# A nanobody against an Acinetobacter AbiTii domain-containing protein

The target is an AbiTii domain-containing protein from Acinetobacter, possibly one domain of it. Its binding site consists mostly of strands, bordered by loop and helix residues, and mixes polar side chains with hydrophobic ones.

Target sequence: MSLLQEIQNDVTNSNVSVSNLLRKCKILAYKLGNEDFKTWVEYELNGYPKDKKFLPNYRILKNVYSKGHFSGSFGSGLQNADVPTFNLPKELQENLTTANFFSPIATLENLTTTTASTLSQEWGATVLALHGNNMYEGYVCMQAWKVIPTSFVIGIVDTIKTKILNFVLEIEMIDKNAGDVAINSNPIPQDKINQIFNINITGNVQNLASGNNQSTIDQKVFSDDISQTL

Starting nanobody: QVQLQESGGGLVQAGGSLRLSCAASGRTSSIYYMGWFRQAPGTEREFVAAIWRSDGSTYYADSVKGRFTISIDKAKNTVYLQMNSLKPEDTAVYYCAAKAYLSPQFSTYYWGQGTQVTVSS

Backbone model:
């Protein structure tokens, strides 16, 4: 069985972890000699740098709200209450309404085993120390968290599987044995692999619906068409 | 996983008392917060009382302060809500809640199925 077929079988097998699938993708990335694919696989396996500019859009959840536990006088409390963010500095508001998922995929896949419909991503202690007194008059925010749908984290896992499947199918259409070569054999031109990678892995939506031979598609200057739509 | 089982609900006359219990089972060591919420028909679920396992601090909604007391038996992983001087407006389904860490950065809520408390005038 070829490496490309093994990866396809593993994508459709619920008993195979996404981490094991990505390890086979790492082997494929070295066989193909493609640096962008190697980097993507490495980041998904080991986690992304703690800077959101490295984070793919499928790991970014926007329009997140927060809940918290508040303490008042004489044992008074507001527990699991909405945390108002409108009075906070603008840069902080953006950070508090966005959830970024930098962790290795194995960590995220483990979160999906819960039966709870939501997860809580904790706020930093420094943010609470600086701003926790100004949310409700007479109350101090003791703890706050972003409310994360468990379905979003499941969606990260499913998106990665789908991207891998689409990438591998496109590679197989060119060379079904591309995964069974020696490292440094370069079985497919790198510009072709980069095109397939950019379409299927980086999520450039413009090219997903084009269908190749039903429209007249010639060689084009590509930087303007593909760049920075995400 | 954590499972919560409530008990102790029922019908009581105004001015009476009830004691609710909620037993936690499963992976209870990461539970840091347990509490009670209630929901009457046509309303949103509202906070009643909570206890923090770390320091035993208790918190109450203003509508129940002085009448309700939350306590915990840590050895049994069970919280209790003693409800005294009950009023018809206390009529609701009472839900036990626990919050537990899954990792340093993530936690989740666990909820019981609820127990009905009905206070007749």
């Amino acid at each position: 069985m070829s490496l490309l077929q093994e990866i396809q079988n593993d994508v459709t097998n619920s008993n195979v972890s996404v981490s094991n699938l990505l390890r086979k993708c790492k082997i494929l990335a070295y066989k193909l000699g493609n640096e962008d694919f190697k980097t993507w696989v490495e980041y998904e396996l080991n986690g992304y740098p703690k800077d959101k500019k490295f984070l793919p859009n499928y790991r970014i959840l926007k329009n997140v709200y927060s809940k918290g536990h508040f303490s008042g006088s004489f044992g008074s409390g507001l527990q699991n209450a909405d945390v108002p963010t409108f009075n906070l500095p603008k840069e902080l508001q953006e950070n508090l309404t966005t959830a970024n998922f930098f962790s290795p995929i194995a960590t995220l896949e483990n979160l999906t085993t819960t039966t709870a419909s939501t997860l809580s991503q904790e706020w930093g202690a420094t943010v609470l120390a600086l701003h926790g007194n100004n949310m409700y008059e007479g109350y101090v925010c003791m703890q706050a968290w972003k409310v994360i749908p468990t379905s979003f984290v499941i969606g990260i896992v499913d998106t990665i599987k789908t991207k891998i499947l689409n990438f591998v199918l496109e590679i197989e259409m060119i060379d079904k044995n591309a995964g069974d070569v020696a490292i440094n054999s370069n079985p497919i031109p790198q510009d072709k692999i980069n095109q397939i990678f950019n379409i299927n892995i980086t999520g450039n939506v413009q090219n997903l619906a084009s269908g190749n031979n039903q429209s007249t598609i010639d060689q084009k200057v590509f930087s303007d068409d593909i760049s920075q739509t995400l | 996983q954590v499972q919560l089982q409530e008990s102790g609900g029922g019908l009581v006359q105004a001015g009476g008392s009830l004691r609710l219990s909620c037993a936690a089972s499963g992976r209870t060591s990461s539970i840091y917060y347990m509490g009670w919420f209630r929901q009457a028909p046509g309303t949103e679920r509202e906070f009643v009382a909570a206890i923090w396992r770390s320091d035993g601090s208790t918190y109450y909604a203003d509508s129940v302060k002085g009448r309700f007391t939350i306590s915990i038996d840590k050895a049994k992983n069970t919280v209790y809500l003693q409800m005294n001087s009950l009023k018809p407006e206390d009529t609701a389904v009472y839900y036990c809640a626990a919050k537990a860490y899954l990792s340093p950065q993530f936690s989740t809520y666990y909820w019981g199925q609820g127990t009905q408390v009905t206070v007749s005038s």

Numbering is sequential along each chain and follows no antibody scheme. All structures and binding outcomes here are predicted by computation; none is measured. Each trial alters the best design so far, called the reference, and is judged against it. Only improvements are carried forward.

## Trial 1: p.Tyr109Arg

In terms of predicted binding, p.Tyr109Arg is a step backward from the reference. Binder Tyr109, in CDR3, hydrogen-bonds to target Asn80 and rests against it and Trp145. With arginine, no reliable complex emerges, perhaps because a flexible, charged chain replaces the ring's packing poorly.

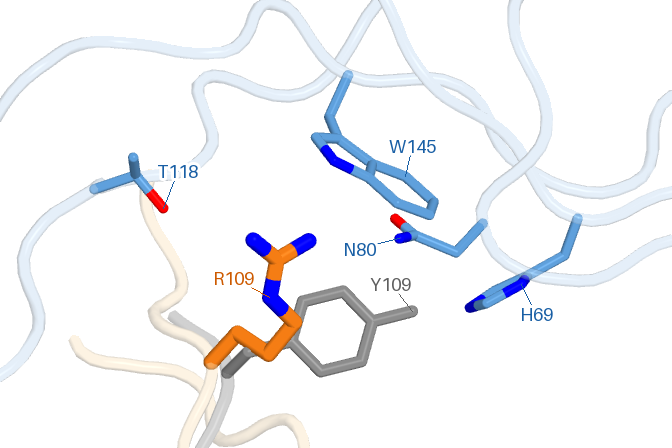
The p.Tyr109Arg change, with the old side chain gray, the new one orange, and target His69, Asn80, Thr118 and Trp145 blue. Dashes in these pictures mark polar contacts in a single prediction; the description keeps to bonds found in a majority of the models.

## Trial 2: p.Tyr59Phe

Carrying p.Tyr59Phe, the binder is essentially unchanged in predicted binding. Phenylalanine at this CDR2 position lies against target Ser71, Gly77 and Met142 just as tyrosine does, so the hydroxyl appears dispensable.

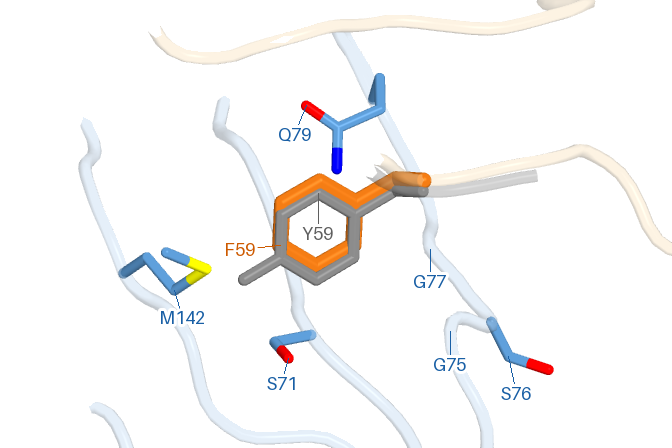
The p.Tyr59Phe change beside target Ser71, Gly77 and Met142.

## Trial 3: p.Tyr32Leu

Modeling suggests that p.Tyr32Leu greatly loosens binding. In CDR1, Tyr32 leans on target Gln143 and hydrogen-bonds to it. Leucine offers neither a flat ring nor a hydroxyl, which may explain why the variant cannot be placed with confidence.

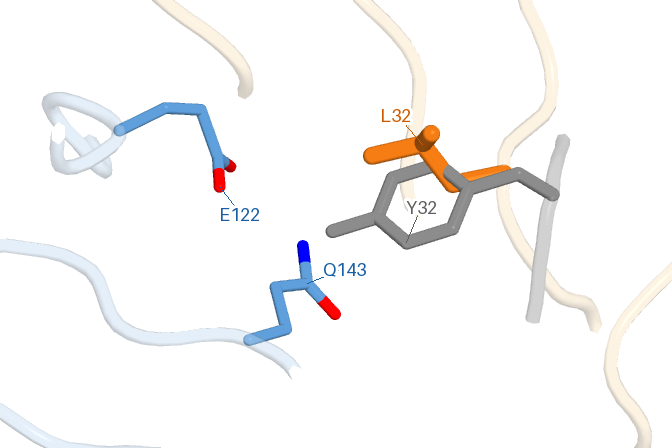
The p.Tyr32Leu change with target Glu122 and Gln143.

## Trial 4: p.Tyr59Glu

The p.Tyr59Glu variant shows about the same predicted binding as the reference. Glutamate stays against target Ser71 and Gly77, gives up Met142, and hydrogen-bonds to Ser71 and Gln79. Elsewhere, binder Gln1 reaches target Thr114 and Thr115, while binder Trp52, Lys99 and Tyr109 lose interactions. These gains and losses may cancel.

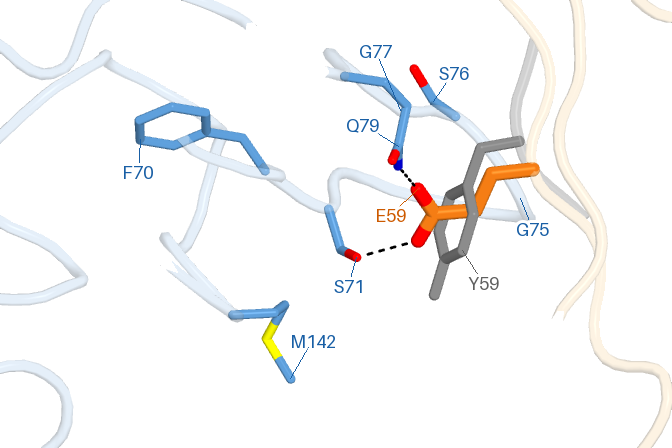
The p.Tyr59Glu change among target Ser71, Gly77, Gln79 and Met142.

## Trial 5: p.Tyr32Trp and p.Tyr109Gly

Introducing p.Tyr32Trp and p.Tyr109Gly is expected to lower binding, and the binder's placement becomes uncertain. Tryptophan puts a larger ring without a hydroxyl near target Gln143, while glycine removes the side chain that meets target Asn80 and Trp145. Either change could be responsible.

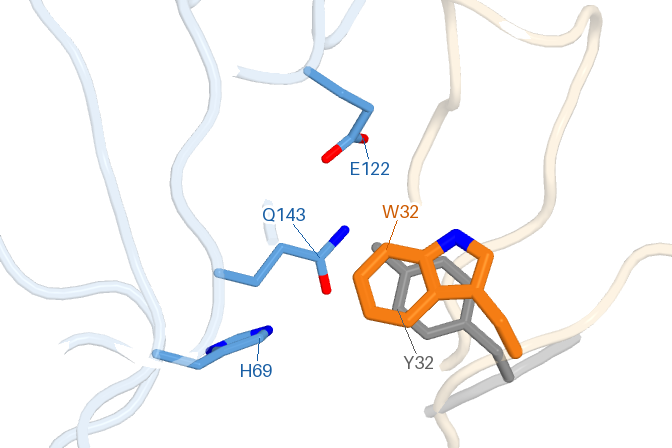
The p.Tyr32Trp change with target His69, Glu122 and Gln143.

## Trial 6: p.Gln105His and p.Tyr109Leu

For predicted binding, p.Gln105His with p.Tyr109Leu is a setback, yielding no dependable complex. Gln105, in CDR3, bonds backbone to backbone with target Glu122, which histidine could in principle also do. Losing the ring at binder position 109 is a plausible cause, consistent with trial 1, but the changes are not separated.

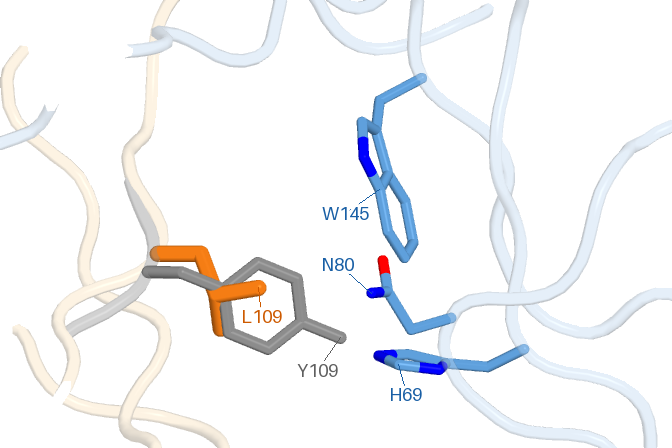
The p.Tyr109Leu change beside target His69, Asn80 and Trp145.

## Trial 7: p.Gln105Asp

Carrying p.Gln105Asp, the binder is improved in predicted binding and becomes the reference. Aspartate keeps the backbone bond to target Glu122, while hydrogen bonds from binder Lys99 to target Ser120 and from binder Tyr109 to target Asn80 disappear. The negative charge may help, but the contacts do not explain the gain.

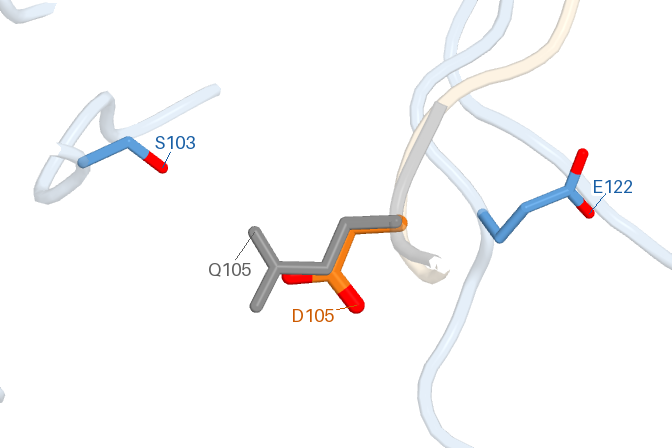
The p.Gln105Asp change with target Ser103 and Glu122.

## Trial 8: p.Ala97Leu

The computation suggests that p.Ala97Leu sharply weakens binding, leaving no trustworthy bound arrangement. Ala97, at the base of CDR3, makes no lasting target contact. This position usually faces into the nanobody fold, so a bulkier side chain may disturb the loop's support.

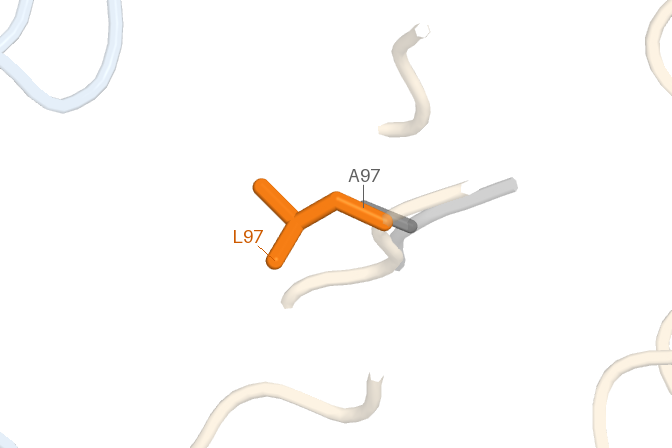
The p.Ala97Leu change, with no target residue near enough to draw.

## Trial 9: p.Asp105Glu

The p.Asp105Glu variant shows better predicted binding and takes over as the reference. The backbone bond to target Glu122 persists, and the residue now also lies against target Gln121. An extra methylene plausibly supplies that reach while preserving the charge.

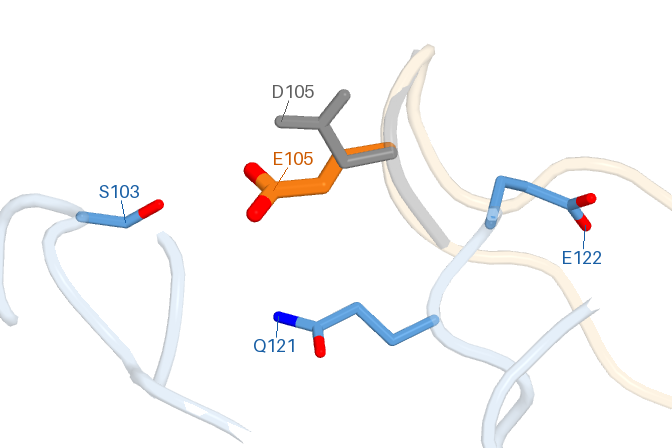
The p.Asp105Glu change with target Ser103, Gln121 and Glu122.

## Trial 10: p.Ser107Leu

Introducing p.Ser107Leu is predicted to lower binding severely. Ser107, in CDR3, pairs its backbone with that of target Ser120 and hydrogen-bonds to target Glu122. Leucine lacks the hydroxyl and probably crowds the paired backbones; the variant finds no convincing position on the target.

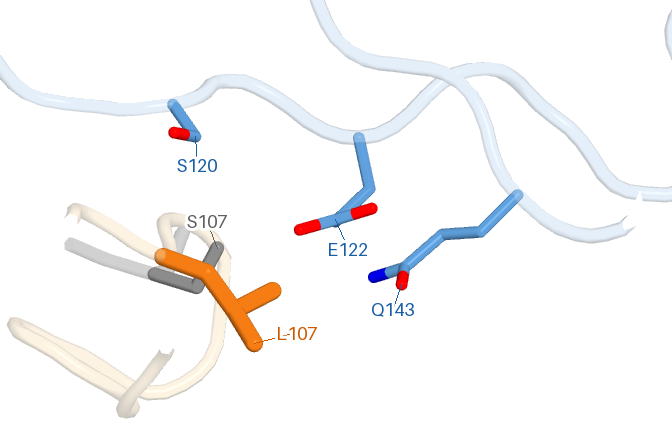
The p.Ser107Leu variant laid onto the earlier design's pose, with target Ser120, Glu122 and Gln143.

## Trial 11: p.Tyr59Leu and p.Ala97Leu

In computed binding, p.Tyr59Leu with p.Ala97Leu is a large step backward, and the interface is left unresolved. In the reference, binder Tyr59 covers target Ser71, Gly75 and Gly77, whereas binder Ala97 has no steady target partner. Since p.Ala97Leu is very damaging alone, this trial says little about leucine at 59.

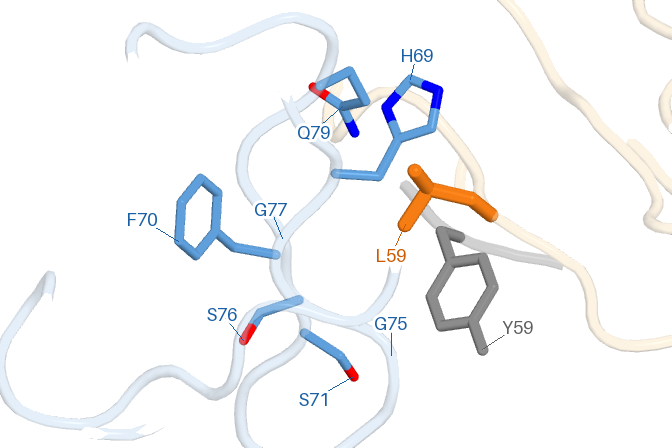
The p.Tyr59Leu change near target Ser71, Gly75, Gly77 and Gln79.

## Trial 12: p.Phe106Leu

Carrying p.Phe106Leu, the binder is heavily impaired in predicted binding. Phe106, in CDR3, nestles against target Phe101, Leu111 and Gln121. Leucine retains Leu111 and Gln121 but misses Phe101, and a new contact between binder Ala50 and target Gln79 does not compensate. The patch seems to need the reach or flat face of an aromatic ring as well as hydrophobicity.

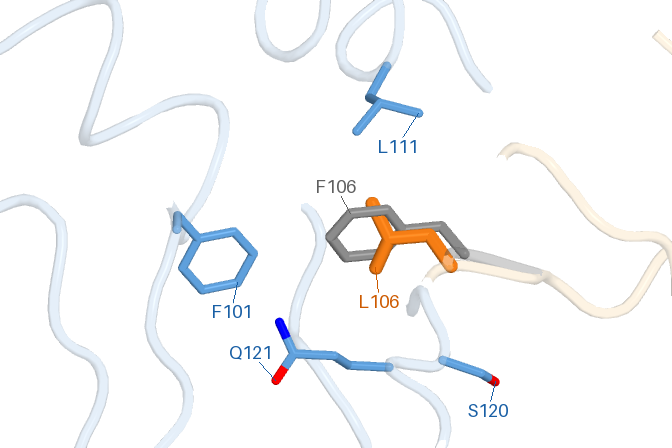
The p.Phe106Leu change with target Phe101, Leu111 and Gln121.

## Trial 13: p.Ser103Thr and p.Thr108Val

The modeled complex suggests that p.Ser103Thr with p.Thr108Val tightens binding, and both CDR3 changes enter the reference. Binder position 103, previously without steady contact, now grazes target Thr107. At binder position 108, a hydrogen bond to the backbone of target Thr118 gives way to packing against Leu119. Valine resembles threonine in shape but is nonpolar, which should suit a leucine neighbor. Binder Lys65 also settles against target Phe74. Neither change can be credited alone.

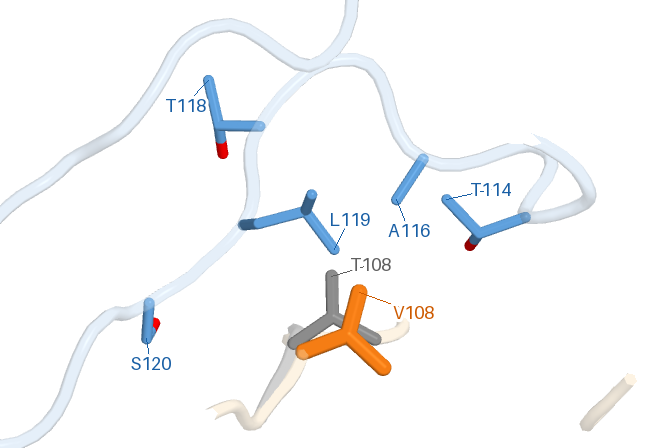
The p.Thr108Val change with target Ala116, Thr118 and Leu119.

## Trial 14: p.Ala97Leu

The p.Ala97Leu variant of the updated reference shows far poorer predicted binding. Like alanine, leucine makes no steady target contact. Binder Tyr33 and Tyr109 even gain hydrogen bonds to target Gln79 and Asn80, respectively. The contacts leave the loss unexplained, though strain within the nanobody remains plausible.

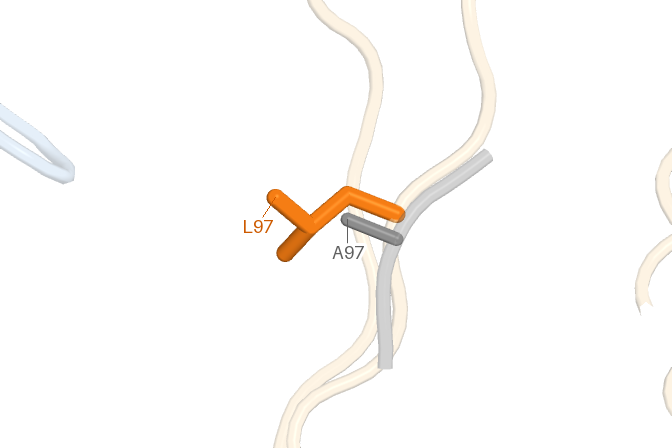
The p.Ala97Leu change, with no target residue within drawing range.

## Trial 15: p.Tyr33Gln

Introducing p.Tyr33Gln is expected to reduce binding. Tyr33, in CDR1, rests on target His69 and Gln79; glutamine instead hydrogen-bonds to target Gln143, and the binder shifts. Binder Tyr32 moves from target Gln143 to Glu122, binder Phe37 leaves target Gln79, and binder Phe47 meets target His69. The ring at 33 appears to help set the binder's orientation.

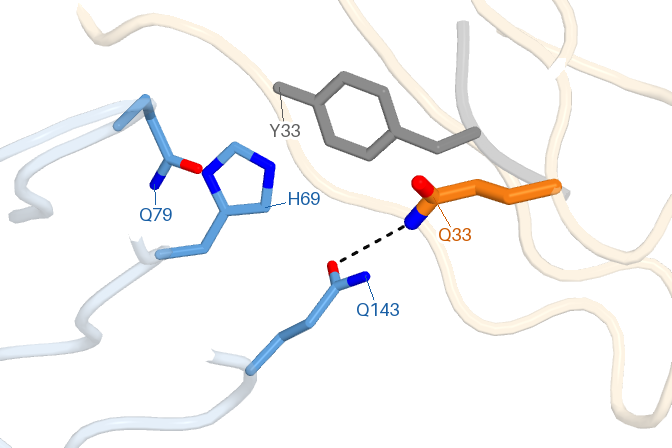
The p.Tyr33Gln change with target His69, Gln79 and Gln143.

## Trial 16: p.Tyr101Met

In terms of predicted binding, p.Tyr101Met is neither a clear gain nor a clear loss, so tyrosine stays. Tyr101, in CDR3, touches target Glu122, whereas methionine finds no lasting partner. New contacts from binder Gln1 to target Thr115 and from binder Tyr109 to target His69 may compensate, or the lost contact may matter little.

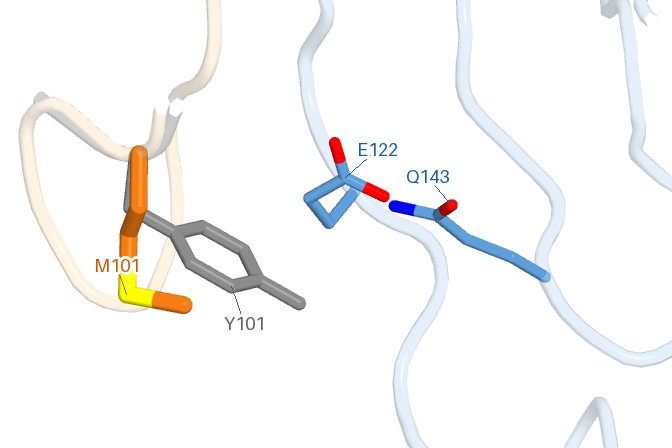
The p.Tyr101Met change with target Glu122 and Gln143.

## Trial 17: p.Ser107Arg

Carrying p.Ser107Arg, the binder is greatly impaired in predicted binding and has no reliable placement. Arginine might seem a match for target Glu122, but serine bonds to that residue from close range, beside the backbone pairing with target Ser120. The losses with both leucine and arginine suggest a size limit.

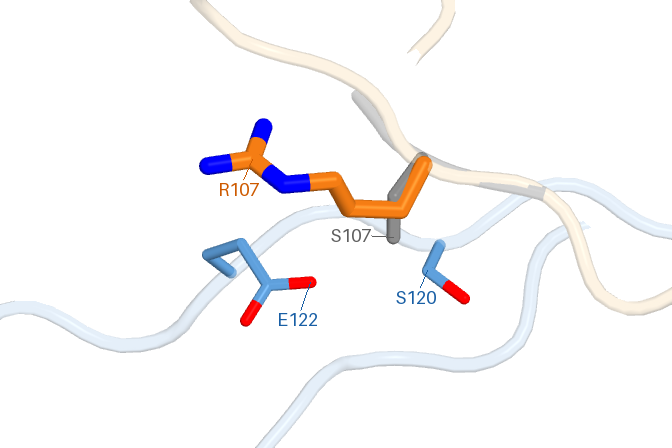
The p.Ser107Arg change with target Ser120 and Glu122.

## The final design

The best design comes from trial 13 and differs from the start by p.Ser103Thr, p.Gln105Glu and p.Thr108Val. Its predicted binding is far better than the starting nanobody's, and its interface is modeled with confidence. In this model, binder Glu105 also hydrogen-bonds to target Ser103 and Gln121.

Final nanobody: QVQLQESGGGLVQAGGSLRLSCAASGRTSSIYYMGWFRQAPGTEREFVAAIWRSDGSTYYADSVKGRFTISIDKAKNTVYLQMNSLKPEDTAVYYCAAKAYLTPEFSVYYWGQGTQVTVSS

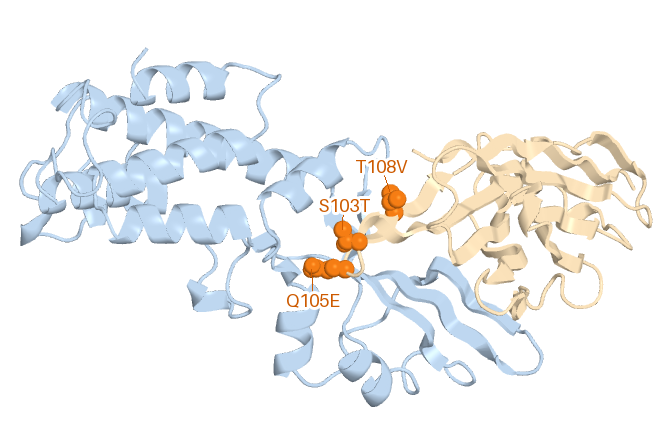
The whole final complex, with the target pale blue, the binder pale orange, and side chains that differ from the start as orange spheres.

## What this target wants from a binder

The predictions favor a CDR3 that pairs its backbone with the target strand at Ser120 and Glu122. Along the binder, they prefer an acid at 105, glutamate over aspartate; phenylalanine at 106, reaching target Phe101; and a small, hydrogen-bonding serine at 107. Threonine at 103 and valine at 108 are favored as a pair.

Around this core, the models favor binder tyrosines at 32, against target Gln143; at 33, against His69 and Gln79; and at 109, against Asn80 and Trp145. The salt bridge from binder Lys99 to target Glu122 and the backbone bonds from binder Tyr60 to target Gly75 and Gly77 appear in both starting and final designs, although no trial tests them.

Binder position 59 tolerates phenylalanine or glutamate, and 101 tolerates methionine, without predicted gain. The predictions argue against adding bulk at binder positions 97 and 107, and against removing the aromatic rings at 32, 33, 106 and 109.